How does a binder get a grip on a surface that water already suits so well? The site here, on a nucleotidyltransferase domain-containing protein from Blautia, consisted of helices crowded with aspartates and glutamates, with a lysine and some nonpolar side chains among them. Covering a charge costs it water, and a binder has to offer something in return.

The target sequence was: MSKLMQDLIEEYVEAIKKIYGSHVRQIILYGSYARGDFRPDSDVDIMILVDMSDLELKAYAQQLSYMTYDFNMDNDLDIKPIAKSEEMESLF

The binder, a nanobody, started as: QVQLQESGGGLVQAGGSLRLSCAASGNTSGIYRMGWYRQAPGKEREFVAAISYLGRTKYADSVKGRFTISRDNAKNTVYLQMNSLKPEDTAVYYCASGANRYWGQGTQVTVSS

The predicted pose of the binder on its target:
């Protein structure tokens, strides 16, 4: 993966952290970029594991969607994020 | 929900300068890019400049070297410094963000010859 692409992904990760703050548990690159068989027009598959309930997670979906759209358009990318709830433990 | 408010428009002679401001308020955590668009009478809205949260800039060819976009993340505000203004720059200038889902009401810039 090129230096330019690495820098762009790192910038995107910082934008994710701005949205979710301390709730971010893990950000995972997967799909063709993880396998190393990506093409110039390949999706960039990113999973975001966050420490919040499924209901709370819905409140962030618009922010993630609008930020990702702007990032993709400005950088000619096709990042496809998936945010998932990952609570350490729930007593409820 | 994000609200955008432009300011700083006005009347200026050709060769002059103006500085536009756009303040963002509301739930701004997801704001990555803030940008300026303009619309002259009888024309379609066109891109002018944009800046990312980390300071990467883009400009329309027609304004490169004359306009400078900058950002104060602590104030959630972007600025457009417009130098060497031409009559062709006359338009309503709009601030936009959030996949172009959030727009200000616009500020008029008029450049007289």
């Amino acid at each position: 993966m090129s230096k330019l692409m690495q820098d762009l992904i790192e910038e995107y990760v910082e934008a994710i952290k701005k949205i979710y703050g301390s709730h971010v548990r893990q950000i995972i690159l997967y799909g063709s970029y993880a396998r190393g068989d990506f093409r110039p027009d390949s999706d960039v598959d990113i999973m975001i594991l966050v420490d919040m309930s499924d209901l709370e997670l819905k409140a962030y979906a618009q922010q993630l969607s609008y930020m990702t759209y702007d990032f993709n358009m400005d950088n000619d990318l096709d990042i496809k994020p998936i945010a998932k709830s990952e609570e350490m433990e729930s007593l409820f | 929900q994000v609200q955008l408010q432009e300011s700083g428009g006005g009347l200026v002679q050709a060769g002059g300068s103006l500085r536009l401001s756009c303040a963002a308020s509301g739930n701004t955590s997801g704001i990555y890019r803030m940008g300026w668009y303009r619309q002259a009478p009888g024309k379609e809205r066109e891109f002018v400049a944009a800046i990312s949260y980390l300071g990467r800039t883009k400009y329309a060819d027609s304004v490169k070297g004359r306009f400078t976009i900058s950002r104060d993340n602590a104030k959630n505000t972007v600025y457009l410094q417009m130098n060497s203004l031409k009559p062709e720059d006359t338009a309503v200038y709009y601030c936009a963000s959030g996949a172009n889902r959030y727009w200000g009401q616009g500020t008029q810039v008029t450049v007289s010859s």

Residues are numbered sequentially along each chain, not by an antibody scheme. Every structure and every verdict on binding came from computation, not measurement. Each variant was compared with the parent sequence, meaning the best design up to that point.

## Variant 1: A99G

For binding to the target, A99G was predicted to be detrimental. In the binder's CDR3, A99 had rested against target Y66 and Y69, its backbone hydrogen-bonded to D70. With glycine, no reliable complex emerged, perhaps because losing the methyl group reduced packing and loosened the loop.

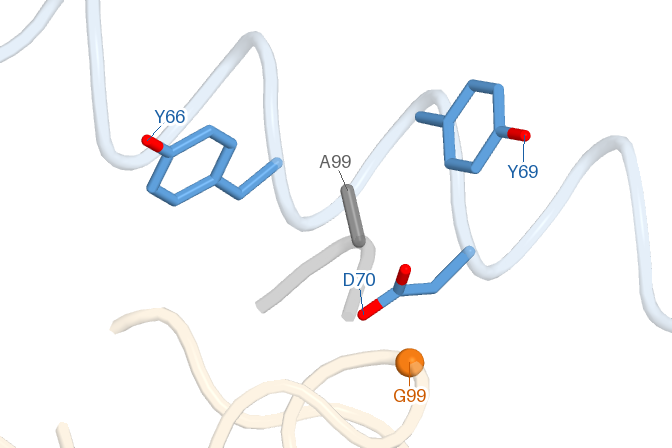
A99G is shown with target Y66, Y69 and D70, with old side chains gray, new ones orange and target residues blue. The close-ups each come from a single predicted structure, whose polar contacts are dashed; some don't hold up in repeat predictions, and the text doesn't count them.

## Variant 2: G30F

If G30F were made, binding would probably be severely compromised. G30, in CDR1, had formed a backbone hydrogen bond to target Q63. The variant could not be placed with confidence, suggesting that this turn needed glycine's small size or flexibility.

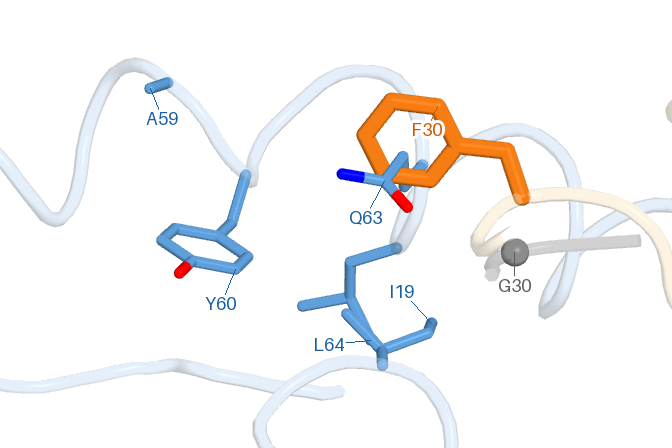
G30F is overlaid on the parent's pose, near target I19, Q63 and L64.

## Variant 3: A99R

A99R, placed in the parent sequence, shifted predicted binding very unfavorably. Alanine's contacts with target Y66, Y69 and D70 gave way to an uncertain pose. A positive charge sounds attractive beside an aspartate, but arginine may have been too long to fit.

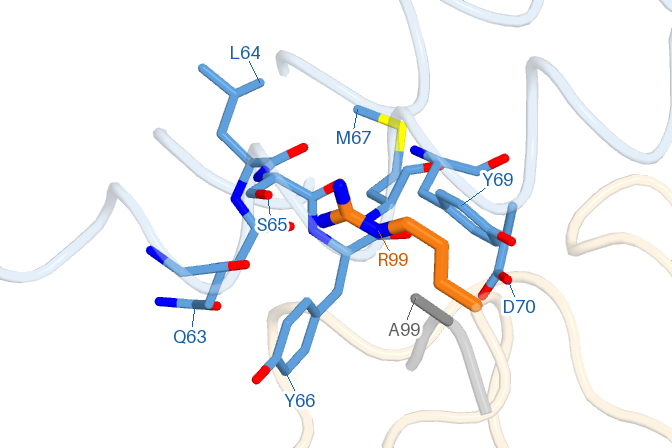
A99R is overlaid on the parent's pose, near target Y66, M67, Y69 and D70.

## Variant 4: N100Y

The computed consequence of N100Y was greatly weakened binding. N100, in CDR3, had only grazed target D70, and the tyrosine variant had no dependable pose. So faint a contact did not explain so large a loss.

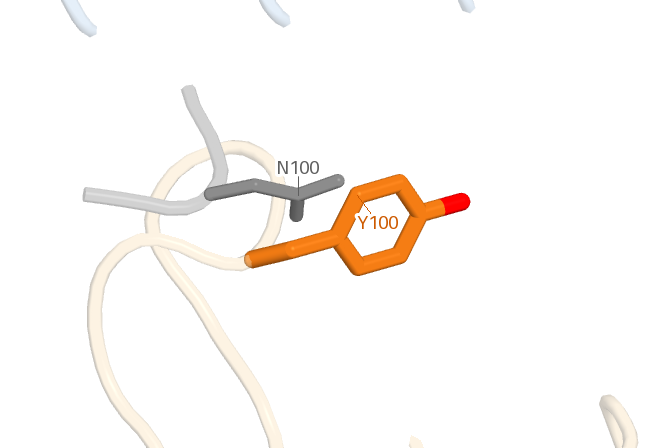
N100Y is shown with no target residue close enough to draw.

## Variant 5: Y53R

If I had to sum up the prediction for Y53R, I'd say much worse. In CDR2, Y53 had lain against target K18. Arginine yielded no convincing complex, possibly because it replaced a packing surface with a positive charge beside that lysine.

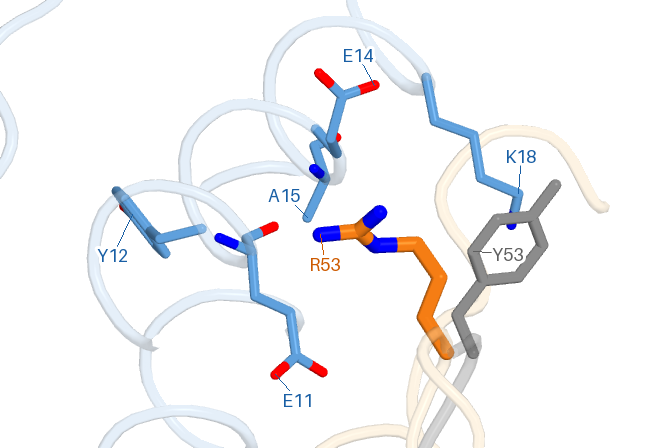
Y53R is overlaid on the parent's pose, near target E11, E14, A15 and K18.

## Variant 6: Y53H

For modelled binding, Y53H was also strongly detrimental, and the pose was again uncertain. Histidine kept a ring, but a smaller, more polar one, which probably made a poorer partner for the hydrocarbon stem of target K18.

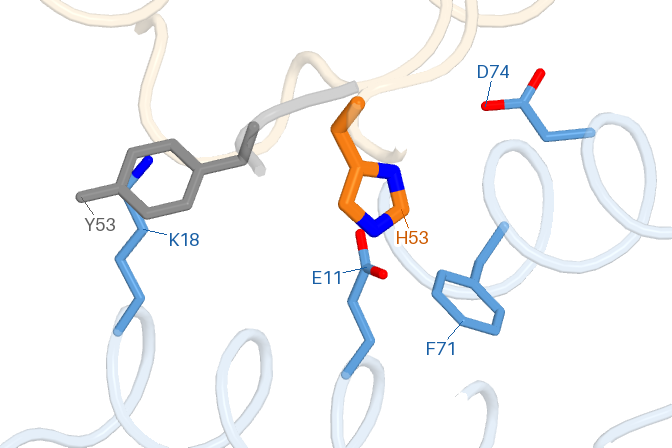
Y53H is shown with target E11, K18, F71 and D74.

## Variant 7: S29I, R33F and N100G

Were S29I, R33F and N100G made together, binding would be expected to suffer badly. In CDR1, the backbone of S29 had bonded to target K18, and R33 had formed a salt bridge with target D74; binder N100 was peripheral. No trustworthy pose remained. Losing the salt bridge was a plausible cause, though none of these mutations was tested alone.

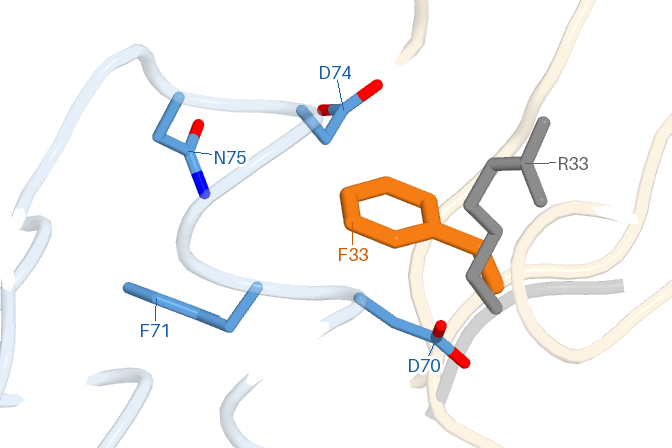
R33F is shown with target D70, F71, D74 and N75.

## Variant 8: I31D, K58H and G98Y

In the parent sequence, I31D, K58H and G98Y moved predicted binding sharply downward. Binder I31 and G98 had made backbone hydrogen bonds to target K18 and D70, respectively, while K58 in CDR2 had bonded to the backbone of target D74. The new complex was unresolved. An added acid, a lost positive charge and a bulkier CDR3 could each have contributed.

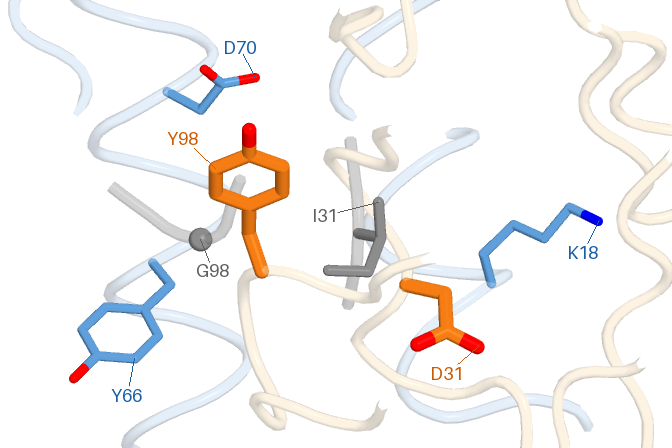
G98Y and I31D are shown with target K18, Y66 and D70.

## Variant 9: L54F and A99S

The predicted consequence of L54F with A99S was weakened binding. In CDR2, F54 extended leucine's contact with target E11 to E14 and A15. S99 added a hydrogen bond to target D70 but left Y66, and binder R101 gained a salt bridge to D70. Meanwhile, binder G30 lost its bond to target Q63, and Y32 lost its bond to target E11 and its contact with M67. Those CDR1 losses may have outweighed the gains.

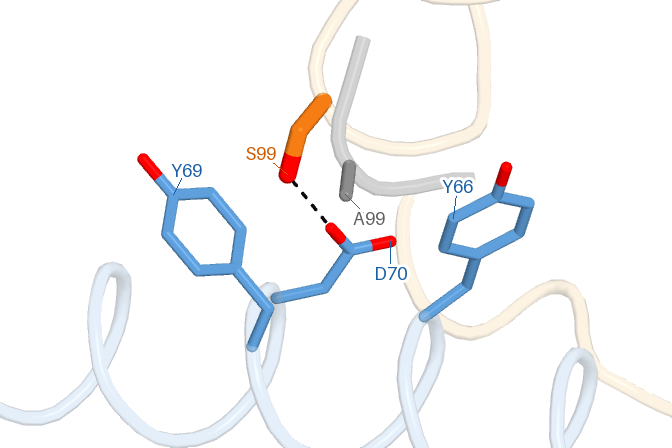
A99S is shown with target Y66, Y69 and D70.

## Variant 10: S29A and A99H

In a word, the prediction for S29A with A99H was better. The backbone at binder position 29 switched partners from target K18 to Q63. H99 traded alanine's contacts with target Y66 and Y69 for D70 and M73, kept the backbone bond to D70, and added a hydrogen bond to D74. Binder N27 also engaged target Q63, and R101 formed a salt bridge with D70, although binder Y102 lost its bond to target Q62.

Histidine can both pack and donate a hydrogen bond, which may have suited this acidic patch, but the credit belonged to the pair. Both mutations entered the parent sequence.

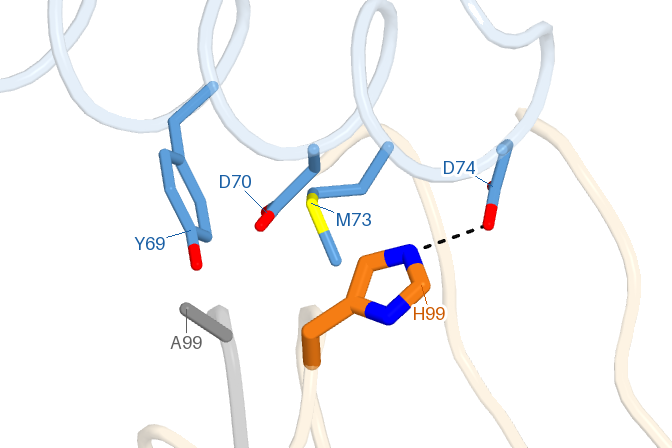
A99H is shown with target Y69, D70, M73 and D74, with the old binder overlaid on the new pose.

## Variant 11: Y53L

For binding to the target, Y53L was computed to be beneficial. Where tyrosine had leaned on target K18 alone, leucine nestled against E14, A15 and K18, and its backbone bonded to E11. Binder T28 also regained a backbone bond to K18. Even charged residues have hydrocarbon stems, and around the small A15 these apparently made a seat for leucine. The mutation was carried forward.

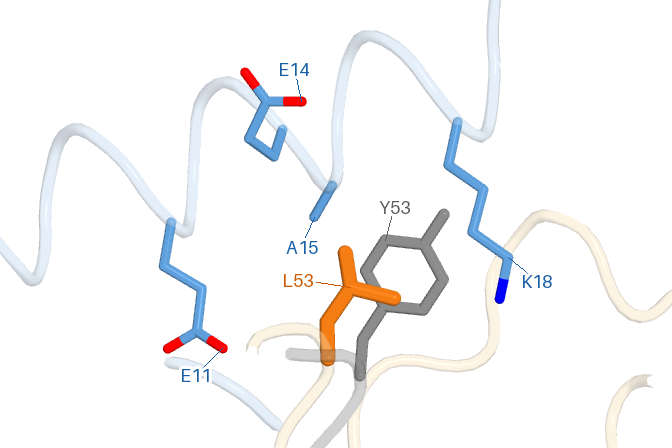
Y53L is shown with target E11, E14, A15 and K18.

## Variant 12: R33I, G55S and R101N

If R33I, G55S and R101N were introduced, binding would be expected to fall steeply. Binder R33 and R101 had formed salt bridges with target D74 and D70, while G55 in CDR2 had just brushed target E11. The variant found no credible pose. Removing two positive partners for those aspartates seemed the likeliest cause, but the effects could not be separated.

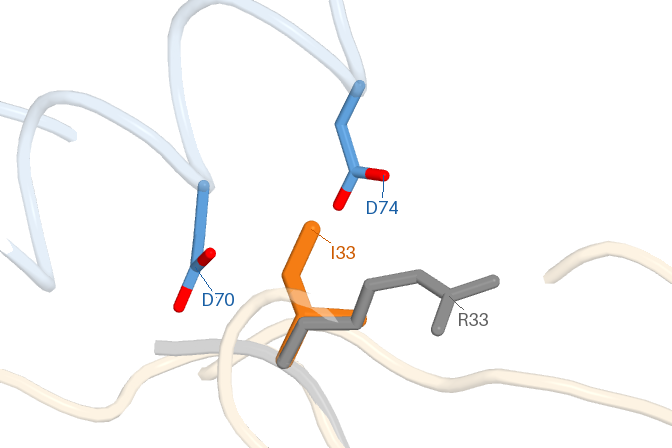
R33I is overlaid on the parent's pose, near target D70 and D74.

## Variant 13: G98F

G98F, placed in the parent sequence, shifted computed binding far in the unfavorable direction. G98 had scarcely met target D70, yet phenylalanine left the pose in doubt. As with the earlier variant containing G98Y, CDR3 may have been unable to accommodate a ring here.

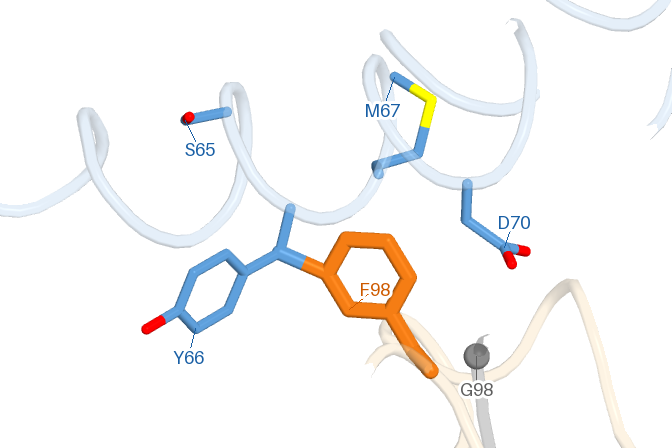
G98F is shown with target S65, Y66, M67 and D70.

## Variant 14: S52T

The modelled consequence of S52T was strengthened binding. This CDR2 residue kept its hydrogen bond to target E11, while over in CDR1, N27 and the backbone of A29 gained bonds to target Q63. Threonine retained the hydroxyl and its branching may have steadied the loop, though the local contacts did not explain the gain. T52 joined the parent sequence.

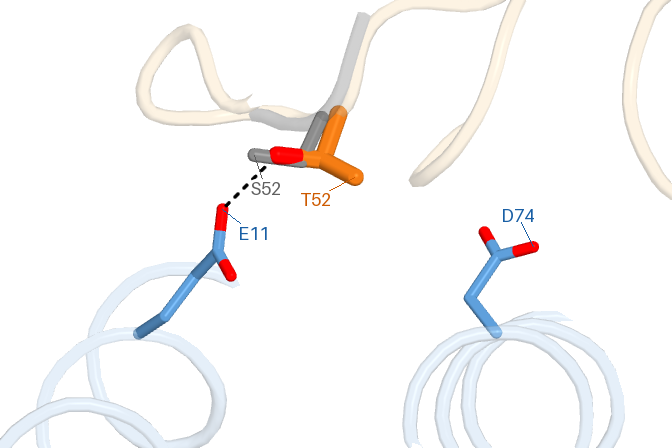
S52T is shown with target E11 and D74.

## Variant 15: I31Q and L54Y

My short summary of the prediction for I31Q with L54Y would be far worse. The backbone of binder I31 had bonded to target K18, and L54 had sat against target E11 and E14, with a backbone bond to E11. No reliable arrangement survived. Both mutations put longer, more polar groups in place of aliphatic ones, and either might have been responsible.

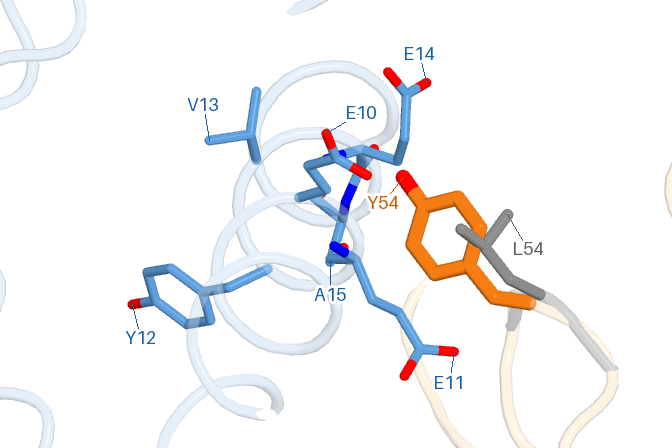
L54Y is overlaid on the parent's pose, near target E10, E11, E14 and A15.

## Variant 16: R33K

For predicted binding, R33K was detrimental. Lysine preserved the packing and salt bridge with target D74, but binder Y32 exchanged a hydrogen bond to target E11 for one to D74, and H99 lost its backbone bond to target D70. Keeping the charge was apparently not enough to hold the neighbors in place.

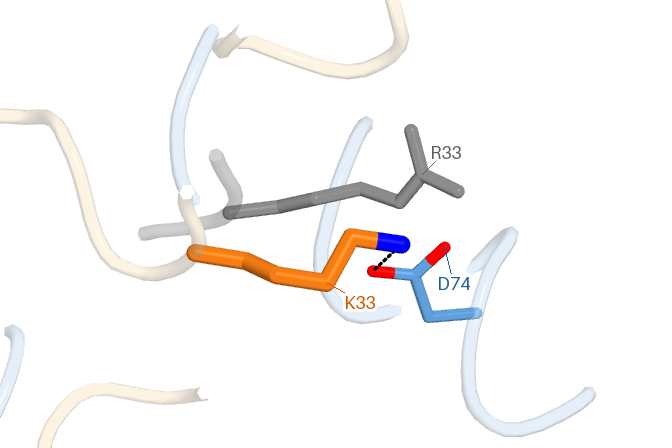
R33K is shown with target D74.

## Variant 17: I31L

If I31L were made, binding would be expected to weaken greatly. Leucine kept the backbone bond to target K18, but binder A29 and H99 lost theirs to target Q63 and D70. The two side chains are isomers, so I would infer that isoleucine's branching near the backbone helped to shape CDR1.

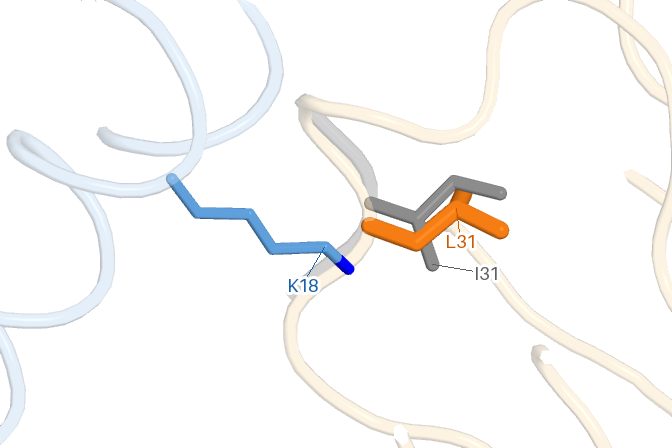
I31L is shown with target K18.

## Variant 18: A29T, Y32W and R33K

Placed together in the parent sequence, A29T, Y32W and R33K shifted predicted binding favorably. T29 gave up a backbone bond to target Q63 and settled against I19. W32 dropped tyrosine's hydrogen bonds to target E11 and N75, lay across D70, F71, D74 and N75, and bonded to D74. K33 kept the salt bridge to D74. In CDR2, T52, L54 and R56 gained packing against target E11, E10 and D7, respectively, and framework R71 no longer sat close to the like charge of target K18.

Tryptophan's broad ring and hydrogen-bond donor plausibly suited a phenylalanine surrounded by acids. Since R33K alone had fared worse, the gain probably depended on one or both of its companions. All three were kept.

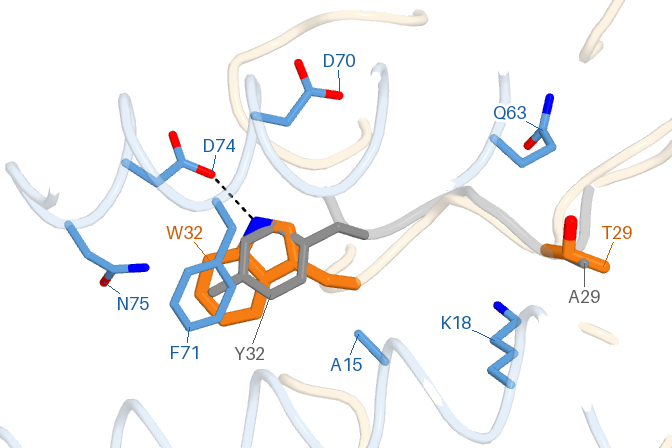
Y32W and A29T are shown with target residues including K18, Q63, D70, F71, D74 and N75.

## Variant 19: L53E

The predicted consequence of L53E was much weaker binding. Glutamate formed a salt bridge with target K18 but lost leucine's contact with A15. Despite some new contacts by binder W32 and H99, T29 left target I19, G30 lost its bond to Q63, and W32 left D70. The salt bridge probably could not repay the cost of putting a charge in a nonpolar seat beside target E14.

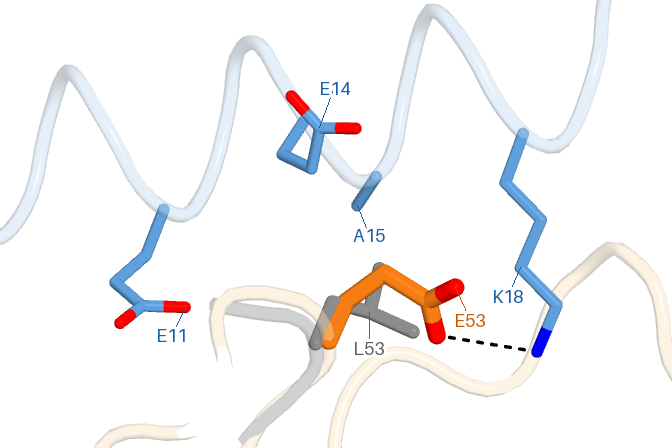
L53E is shown with target E11, E14, A15 and K18.

## What this target wanted

The best design was variant 18, which carried S29T, Y32W, R33K, S52T, Y53L and A99H relative to the start. It had a confidently modelled interface and was predicted to bind far better than the starting nanobody.

Its sequence was: QVQLQESGGGLVQAGGSLRLSCAASGNTTGIWKMGWYRQAPGKEREFVAAITLLGRTKYADSVKGRFTISRDNAKNTVYLQMNSLKPEDTAVYYCASGHNRYWGQGTQVTVSS

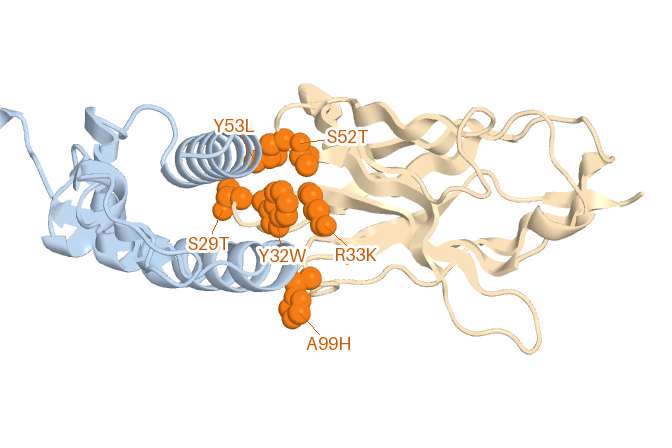
The whole complex is shown with the target pale blue, the binder pale orange and side chains that differ from the start as orange spheres.

The predictions favored a binder that answered the target's acids with positive charges: K33 against target D74, R101 against D70, and R56 against D7, E10 and E11. Alongside those, they favored nonpolar leucine at binder position 53, over target E14, A15 and K18, and threonine at 52, bonded to target E11. Rings able to donate hydrogen bonds at binder positions 32 and 99 appeared to suit the stretch around target D70 and D74, although these, like T29, were tested only in combination.

The predictions also favored keeping binder G30, I31 and G98, probably for the sake of loop shape. They disfavored rings in place of those glycines, tyrosine at 100, glycine or arginine at 99, histidine or a charge of either sign at 53, and combinations that removed the positive charge at 33.